# Antibody Fv substitutions against a DUF721 domain-containing protein

The target is a DUF721 domain-containing protein from Bacteroidota: MRRSETQSLGSVIKEYLKESRMDGKLAEVEAINSWETIIGKTIARATTNIYIKNSVLYVHLRSSIVRNELFMMRHQIVDAMNNHVGRKVIREIVLR

Starting Fv, numbered sequentially along each chain: VH: EVQLVQSGAEVKKPGESLKISCKGSGYSFTLYLLGWVRQMPGKGLEWMGIINPFNSDTRYSPSFQGQVTISADKSITTAYLQWSSLKASDTAMYYCARVDVFRFQPFDHWGQGTLVTVSS VL: DIVMTQTPLSSPVTLGQPASISCRSSQSLEFLEDISLLYWLQQRPGQPPRLLIYEASNRFSGVPDRFSGSGAGTDFTLKISRVEAEDVGVYYCMQYNNYPVTFGGGTKVEIK

The two are predicted to dock like this:
């Protein structure tokens, strides 16, 4: 579409981020920001820390029942986060 | 509309095997856990265990560990409760119920129940 | 295991009058400072249980507003503001704070 070339600043920025691997970092931030949406408010309130390292999502929780329940659902959480972002951001979740 | 449809009533003798079913529809079967609850005649409710239908990970109540088998076949959106050798004390109503982990709403929908009668 | 104790065992109630059911847990069900993992189920005669109240005080979808839950920690109450004929049945409290999941012994509500 011809309008894509006049809007090429956005496309150039996106391509730069991808080439510099910054779009991967932004995707990780987007995944982390989606946590409450995916898990719900109750579990989000039990989350004390969340970060991604080497494509692994680390989640710290202050409730053992939440850790156990999320461990049961670990594969679904990985799928939901990657689907939310639209690409594979994490391969695994670790619950602490 | 969320539905859990259980298999029909069973009349069995002690020592026989049995497998009862719970078919889910109207929701994404693998995004929820599914639990089993026993209600003995004239008695209250007892939690038996839960299963994650996505990968078949299962958790049993200590009272039922080794007494029953919980399983699922996600390709037909069906969970199962199974005995290898029934006892008269297994006479009860058995319910399946859905667990919404993310909303922390366990047993938000229930099957209609399966009456199992075990007598000589 | 967390022991759940319900009182009364039976609550005969005049139609249109309130009913109150008590549930006490052997351990605190406090999950967060304002959330207790206590649930109320209703089982009408010949029917499966259904979820009424989640997290002590929130009505589940489709539950009439005459049902209300209150309490925190170890002491919880289910109230029916005006009992109707369809409210006859057994009410159970349930905790989801620790495995195994445990239930109260039930309270039978009936019209006298």
């Amino acid at each position: 579409m011809r309008r894509s070339e006049t809007q090429s600043l956005g496309s150039v920025i996106k391509e730069y981020l991808k080439e510099s691997r910054m779009d991967g970092k932004l995707a990780e931030v987007e995944a982390i920001n989606s946590w409450e949406t995916i898990i719900g408010k109750t579990i989000a309130r039990a989350t004390t820390n969340i970060y991604i390292k080497n494509s692994v999502l680390y989640v710290h929780l202050r409730s053992s029942i939440v850790r156990n329940e999320l461990f049961m659902m670990r594969h679904q959480i990985v799928d939901a986060m990657n689907n939310h972002v639209g690409r594979k951001v994490i391969r695994e979740i670790v619950l602490r | 509309e969320v539905q859990l449809v259980q298999s029909g009533a069973e009349v069995k003798k002690p020592g026989e095997s049995l497998k009862i079913s719970c078919k889910g529809s109207g929701y994404s079967f693998t995004l929820y856990l599914l639990g089993w609850v026993r209600q003995m005649p004239g008695k209250g409710l007892e939690w038996m265990g839960i299963i994650n239908p996505f990968n078949s990970d299962t958790r049993y109540s200590p009272s039922f560990q080794g007494q029953v088998t919980i399983s699922a076949d996600k390709s037909i959106t069906t969970a199962y409760l199974q005995w290898s050798s029934l006892k008269a004390s297994d006479t009860a109503m058995y319910y399946c119920a859905r667990v919404d982990v993310f909303r922390f709403q366990p047993f938000d929908h229930w099957g209609q129940g399966t009456l199992v009668t075990v007598s000589s | 295991d967390i022991v759940m104790t319900q009182t009364p065992l039976s609550s005969p109630v005049t139609l249109g009058q309130p009913a109150s059911i008590s549930c006490r847990s052997s351990q605190s069900l406090e999950f967060l400072e304002d959330i207790s993992l206590l649930y109320w189920l209703q089982q009408r005669p010949g029917q499966p249980p259904r979820l009424l109240i989640y997290e002590a005080s929130n009505r589940f979808s489709g539950v009439p507003d005459r049902f209300s839950g209150s309490g925190a920690g170890t002491d919880f109450t289910l109230k029916i503001s005006r009992v109707e004929a369809e409210d006859v049945g057994v009410y159970y409290c349930m905790q989801y704070n620790n495995y195994p999941v445990t239930f109260g012994g039930g309270t039978k509500v009936e019209i006298k």

All structures and outcomes here are computational predictions, not measurements.

## Trial 1: heavy R59Y/F104Y

Tyrosine replaces both heavy Arg59, which grazes target Asn68, and heavy Phe104, which rests on target Ile43 and Val66. The variant is predicted to bind neither more nor less strongly than the parent sequence, here the starting Fv.

Heavy Tyr59 has no lasting target contact, and heavy Tyr104 lies against target Thr42 and Ile43, so the new ring may just trade one neighbor for another. The parent sequence stays, as it does whenever a trial brings no predicted gain.

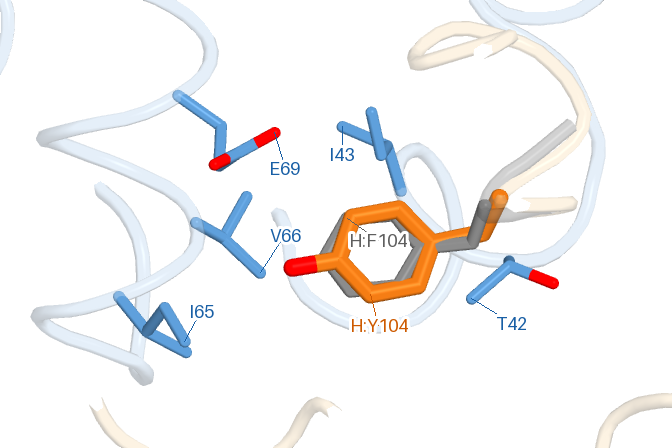
Heavy F104Y, with the old side chain in gray, the new one in orange, and target Thr42, Ile43, Ile65, Val66 and Glu69 in blue. Here and below, any dashes link polar atoms that lie close in one sampled model; a bond that most other predictions lack is treated as absent in the text.

## Trial 2: heavy R59N

Heavy Arg59, in CDR-H2 at the fringe of target Asn68, becomes asparagine. With R59N in place, the binder is predicted to match the parent sequence. Heavy Asn59 only brushes target Met72, while heavy Asn55 gains a hydrogen bond to target His75. The arginine's length and charge seem to matter little in this design.

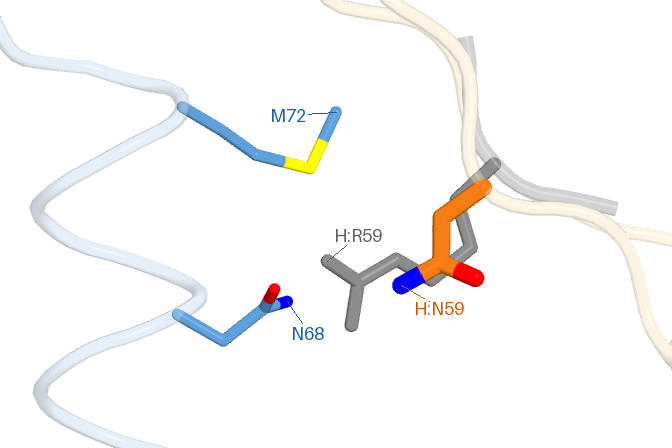
Heavy R59N beside target Asn68 and Met72.

## Trial 3: heavy F104Y

This substitution adds a hydroxyl to heavy Phe104, the CDR-H3 ring on target Ile43 and Val66. Relative to the parent sequence, F104Y leaves predicted complex formation unaffected. The tyrosine keeps both contacts and adds target Thr42, suggesting that the site has room for a polar tip but gains little from it.

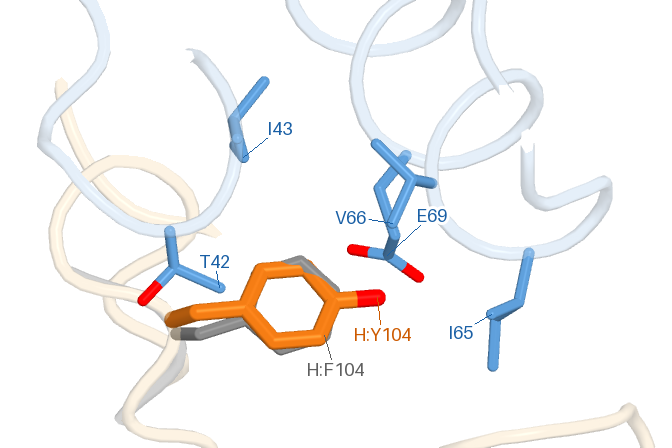
Heavy F104Y among target Thr42, Ile43, Ile65, Val66 and Glu69.

## Trial 4: light E33R/Y96T

Light Glu33, which has no stable target contact, becomes arginine, and light Tyr96, which hydrogen-bonds to target Glu69, becomes threonine. The variant is computed to be a weaker binder than the parent sequence.

Its placement on the target is too uncertain to assign contacts. Threonine may be too short to reach target Glu69, and the charge reversal in CDR-L1 may repel target arginines near that loop. The trial cannot separate these effects.

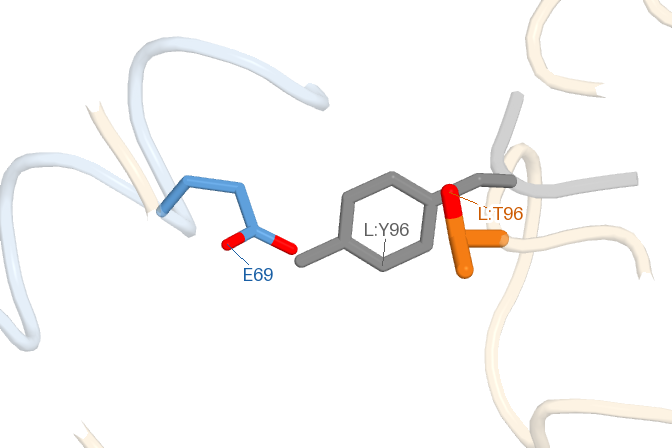
Light Y96T with target Glu69.

## Trial 5: heavy D57S

Serine replaces heavy Asp57, a CDR-H2 residue that touches target Met72 and forms a salt bridge with target Arg74. With D57S in place, modelled binding is about level with the parent sequence. Serine loses the bridge and only skims target Met72. The ion pair therefore looks dispensable, perhaps because water solvates the separated charges about as well.

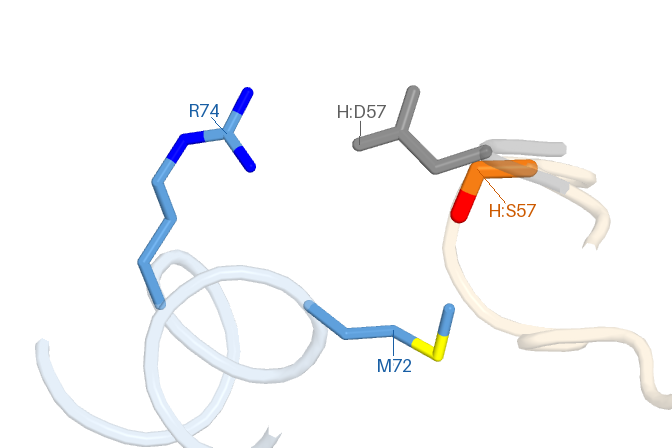
Heavy D57S near target Met72 and Arg74.

## Trial 6: heavy F102T

Heavy Phe102 in CDR-H3, nestled against target Ile39, Met73 and Ile77, becomes threonine. Relative to the parent sequence, F102T is predicted to disfavor complex formation. No reliable bound arrangement emerges, so the new contacts are unknown. A short, branched side chain plausibly cannot reach the nonpolar surface that the ring covers.

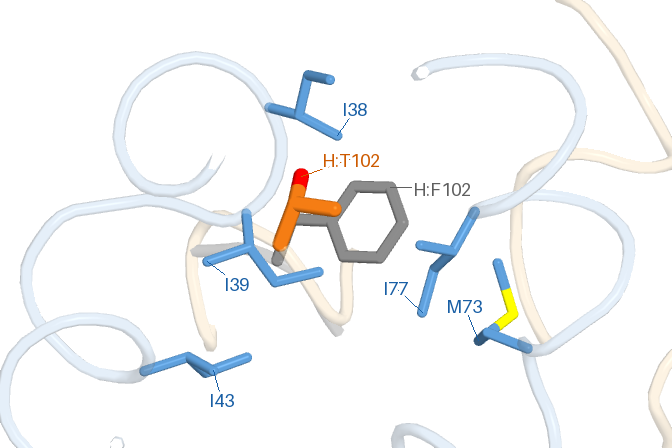
Heavy F102T with target Ile38, Ile39, Ile43, Met73 and Ile77.

## Trial 7: light L37F

Light Leu37 in CDR-L1, which only just reaches target Ile65, becomes phenylalanine. The variant is predicted to be a stronger binder than the parent sequence.

The ring meets target Thr42, Ile65 and Val66, and heavy Phe104 gains contact with target Glu69. The larger side chain probably fills space that leucine leaves open against these helical residues. L37F is carried forward.

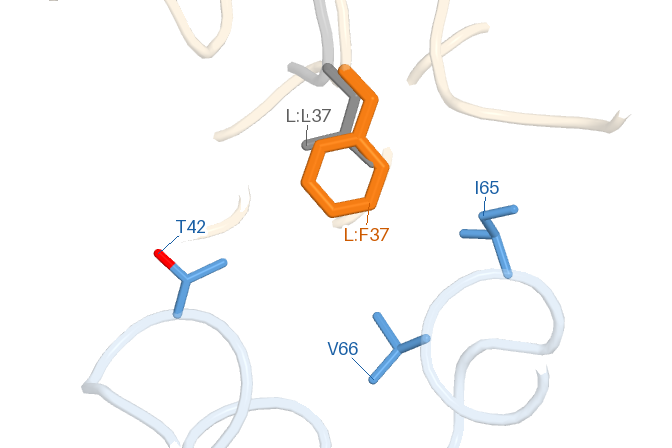
Light L37F against target Thr42, Ile65 and Val66.

## Trial 8: light L32E

Glutamate replaces light Leu32, which lies along target Arg45. With L32E in place, the binder is expected to perform like the parent sequence. Light Glu32 keeps that contact and forms a salt bridge with target Arg62, but neighboring light Phe31 loses target Thr42 and Val66. The lost packing may offset the new ion pair.

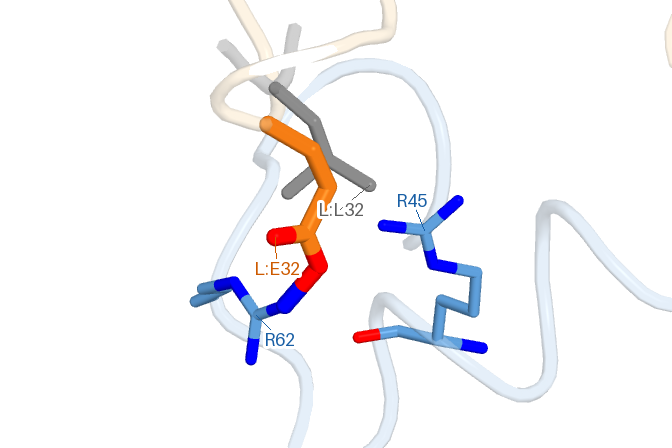
Light L32E with target Arg45 and Arg62.

## Trial 9: heavy D57Y

Heavy Asp57, the salt-bridge partner of target Arg74, becomes tyrosine. Relative to the parent sequence, D57Y is computed to make complex formation less favorable.

The ring gives up the bridge and leans on target Phe71 and Met72. Serine also loses the bridge, without a predicted penalty, so the likelier cause is the difficulty of fitting a bulky ring here. The contacts alone do not settle this.

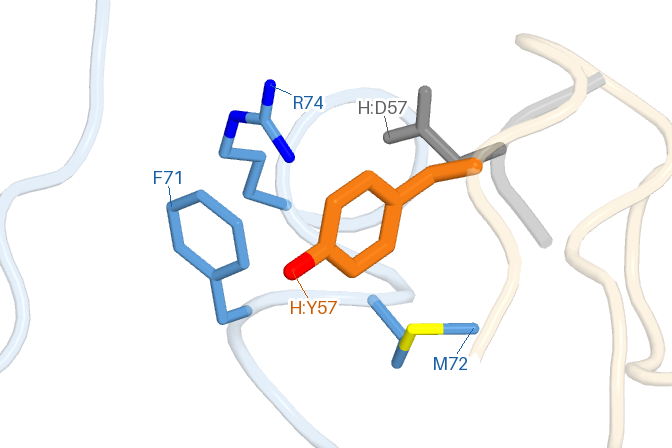
Heavy D57Y beside target Phe71, Met72 and Arg74.

## Trial 10: heavy T30G/light N98H

Heavy Thr30, whose backbone hydrogen-bonds to target Gln76, becomes glycine. Light Asn98, in marginal contact with target Ile65, becomes histidine. In predicted binding, the variant is neither stronger nor weaker than the parent sequence.

Heavy Gly30 keeps the backbone bond, which needs no side chain, and light His98 finds no consistent partner. Neither original side chain appears to contribute much here.

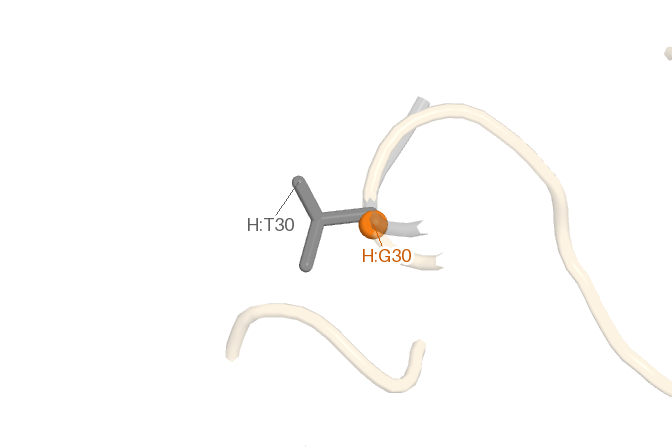
Heavy T30G, with no target residue near enough to be drawn.

## Trial 11: heavy V99T/light L32E

Threonine replaces heavy Val99, which grazes target Glu69, and glutamate replaces light Leu32, which rests on target Arg45. With both in place, the binder is predicted to equal the parent sequence.

Heavy Thr99 makes no persistent contact. Light Glu32 again pairs with target Arg62 while light Phe31 loses target Thr42 and Val66, consistent with the trade suggested by L32E alone.

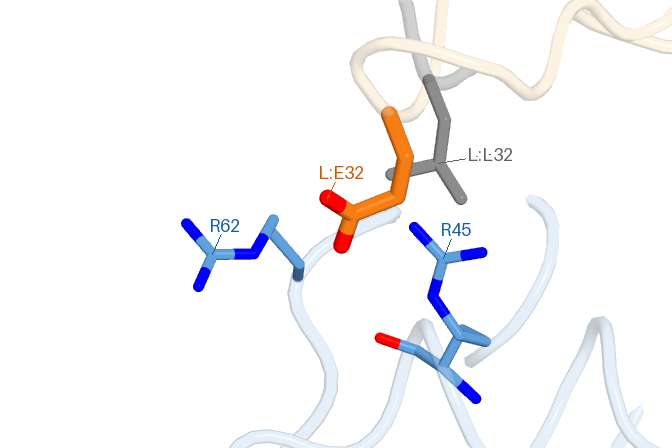
Light L32E near target Arg45 and Arg62.

## Trial 12: heavy L31S/light F31L

Heavy Leu31 in CDR-H1, which contacts target Gln76, becomes serine. Light Phe31 in CDR-L1, which covers target Thr42, Ala46, Ser63 and Val66, becomes leucine. Relative to the parent sequence, the pair is predicted to favor complex formation by a large margin.

Heavy Ser31 only brushes target Met73, and light Leu31 sits against target Ala46 and Arg62. Elsewhere, heavy Phe104 gains target Thr42, light Ile35 gains target Arg45, and light Tyr99 closes against target Glu69. Smaller side chains may let the surrounding loops seat better, though neither substitution can be credited alone. Both are carried forward.

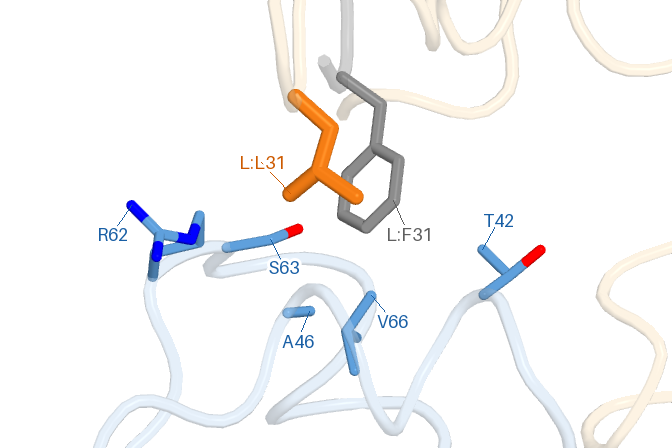
Light F31L among target Thr42, Ala46, Arg62, Ser63 and Val66.

## Trial 13: heavy F104I

Heavy Phe104, now touching target Thr42, Ile43, Ile65, Val66 and Glu69, becomes isoleucine. The variant's computed binding is about as strong as that of the parent sequence.

Isoleucine retains only target Thr42 and Ile43, while heavy Asn55 and Arg59 gain hydrogen bonds to the target. Phenylalanine, tyrosine and isoleucine all reach target Ile43, so covering it may matter more than having a ring.

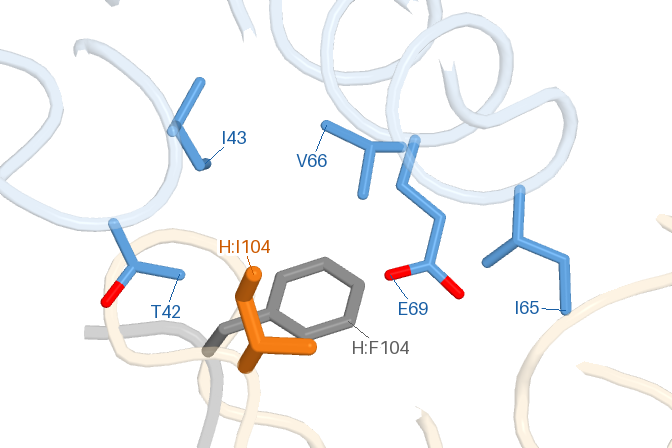
Heavy F104I with target Thr42, Ile43, Ile65, Val66 and Glu69.

## Trial 14: heavy N55H

Histidine replaces heavy Asn55, which lies in CDR-H2 at the edge of target Arg74 and His75. With N55H in place, the binder is modelled as matching the parent sequence. The new ring touches target His75 and hydrogen-bonds to it. That bond may merely replace one with water, yielding little net benefit.

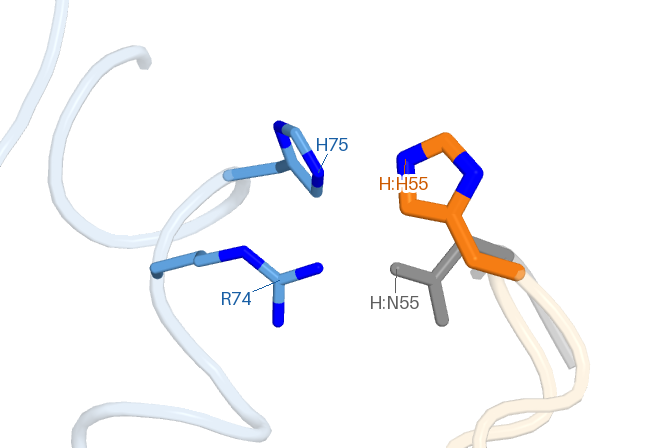
Heavy N55H beside target Arg74 and His75.

## Trial 15: heavy F102K

Heavy Phe102, still against target Ile39, Met73 and Ile77, becomes lysine. Relative to the parent sequence, F102K is predicted to favor complex formation.

The lysine runs along target Ile38 and Ile39 and hydrogen-bonds to the backbone of target Thr37. Its long hydrocarbon stem probably preserves nonpolar packing while its amine reaches a carbonyl near a helix end. Threonine is too short for both jobs, which would explain the opposite result in trial 6. F102K is carried forward.

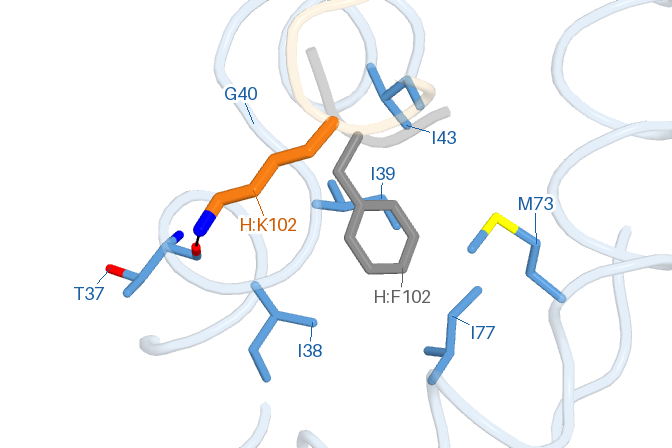
Heavy F102K with target Thr37, Ile38, Ile39, Met73 and Ile77.

## Trial 16: light Y99R

Light Tyr99 in CDR-L3 contacts target Ile65, Asn68 and Glu69, hydrogen-bonding to the last, and here becomes arginine. The variant is expected to be no stronger or weaker a binder than the parent sequence. Arginine keeps target Ile65 and forms a salt bridge with target Glu69, so one polar partner for the carboxylate apparently stands in for another.

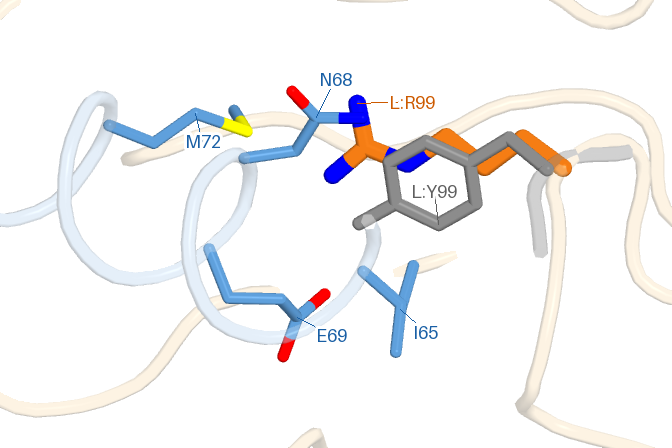
Light Y99R near target Ile65, Asn68, Glu69 and Met72.

## Trial 17: light N97Y

Tyrosine replaces light Asn97, which skims target Ser63, Ser64 and Ile65. With N97Y in place, the binder is predicted to underperform the parent sequence.

Light Tyr97 rests on target Ser63, and its backbone hydrogen-bonds to that residue and to the backbone of target Ile65. However, light Tyr99 loses its packing against target Glu69, as does heavy Arg59 against target Met72. Accommodating the ring may shift the binder away from more useful contacts.

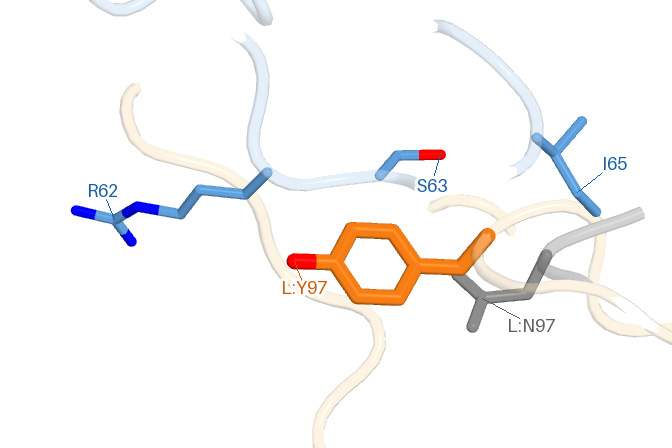
Light N97Y beside target Arg62, Ser63 and Ile65.

## Trial 18: light E55N

Light Glu55 in CDR-L2, which touches and hydrogen-bonds to target Thr42, becomes asparagine. Relative to the parent sequence, E55N leaves computed complex formation about the same. The shorter side chain loses regular contact with the target, while heavy Phe54 picks up target His75. The lost hydrogen bond seems to be either minor or readily offset.

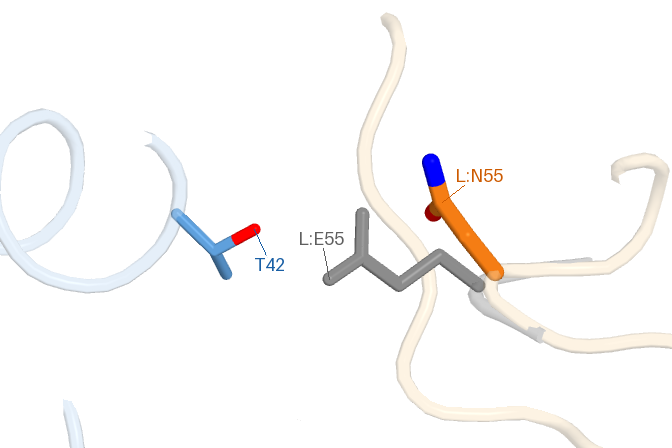
Light E55N with target Thr42.

## Heavy L31S/F102K with light F31L/L37F

The best design overall comes from trial 15 and is predicted to bind far better than the starting Fv, with a confidently modelled interface.

Final sequence: VH: EVQLVQSGAEVKKPGESLKISCKGSGYSFTSYLLGWVRQMPGKGLEWMGIINPFNSDTRYSPSFQGQVTISADKSITTAYLQWSSLKASDTAMYYCARVDVKRFQPFDHWGQGTLVTVSS VL: DIVMTQTPLSSPVTLGQPASISCRSSQSLELLEDISFLYWLQQRPGQPPRLLIYEASNRFSGVPDRFSGSGAGTDFTLKISRVEAEDVGVYYCMQYNNYPVTFGGGTKVEIK

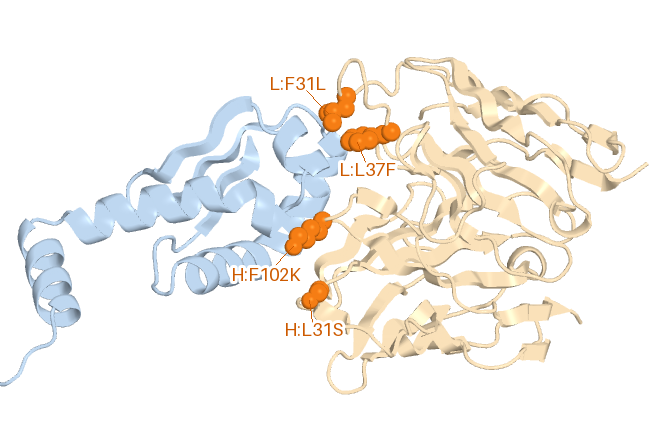
The whole final complex, with the target in pale blue, the binder in pale orange and side chains that differ from the start as orange spheres.

## What this target wants from a binder

The predictions favor well-fitted nonpolar packing on the target's helices. Light position 37 does better with phenylalanine than leucine against target Thr42 and Val66. Heavy position 102 needs reach, and does best with a lysine that crosses target Ile38 and Ile39 to the backbone of target Thr37. Heavy position 104 accepts aromatic or aliphatic cover for target Ile43. The smaller heavy Ser31 and light Leu31 are strongly favored as a pair.

In the final model, light Tyr96 and Tyr99 hydrogen-bond to target Glu69, and arginine can replace the latter tyrosine. Heavy Leu33, Ile50 and Val101 cover the patch around target Met72 and Met73, heavy Asn52 bonds to target Met72 and Gln76, and light Asp34 pairs with target Arg45, although no trial varies these binder residues.

The predictions argue against a short side chain like threonine at heavy position 102, bulky tyrosines at heavy position 57 or light position 97, and the light E33R/Y96T pair. Gaining or losing a polar contact at light positions 32 and 55 or heavy positions 55 and 57 seems to do little by itself, so the predictions favor adjusting side-chain size and reach over simply adding contacts.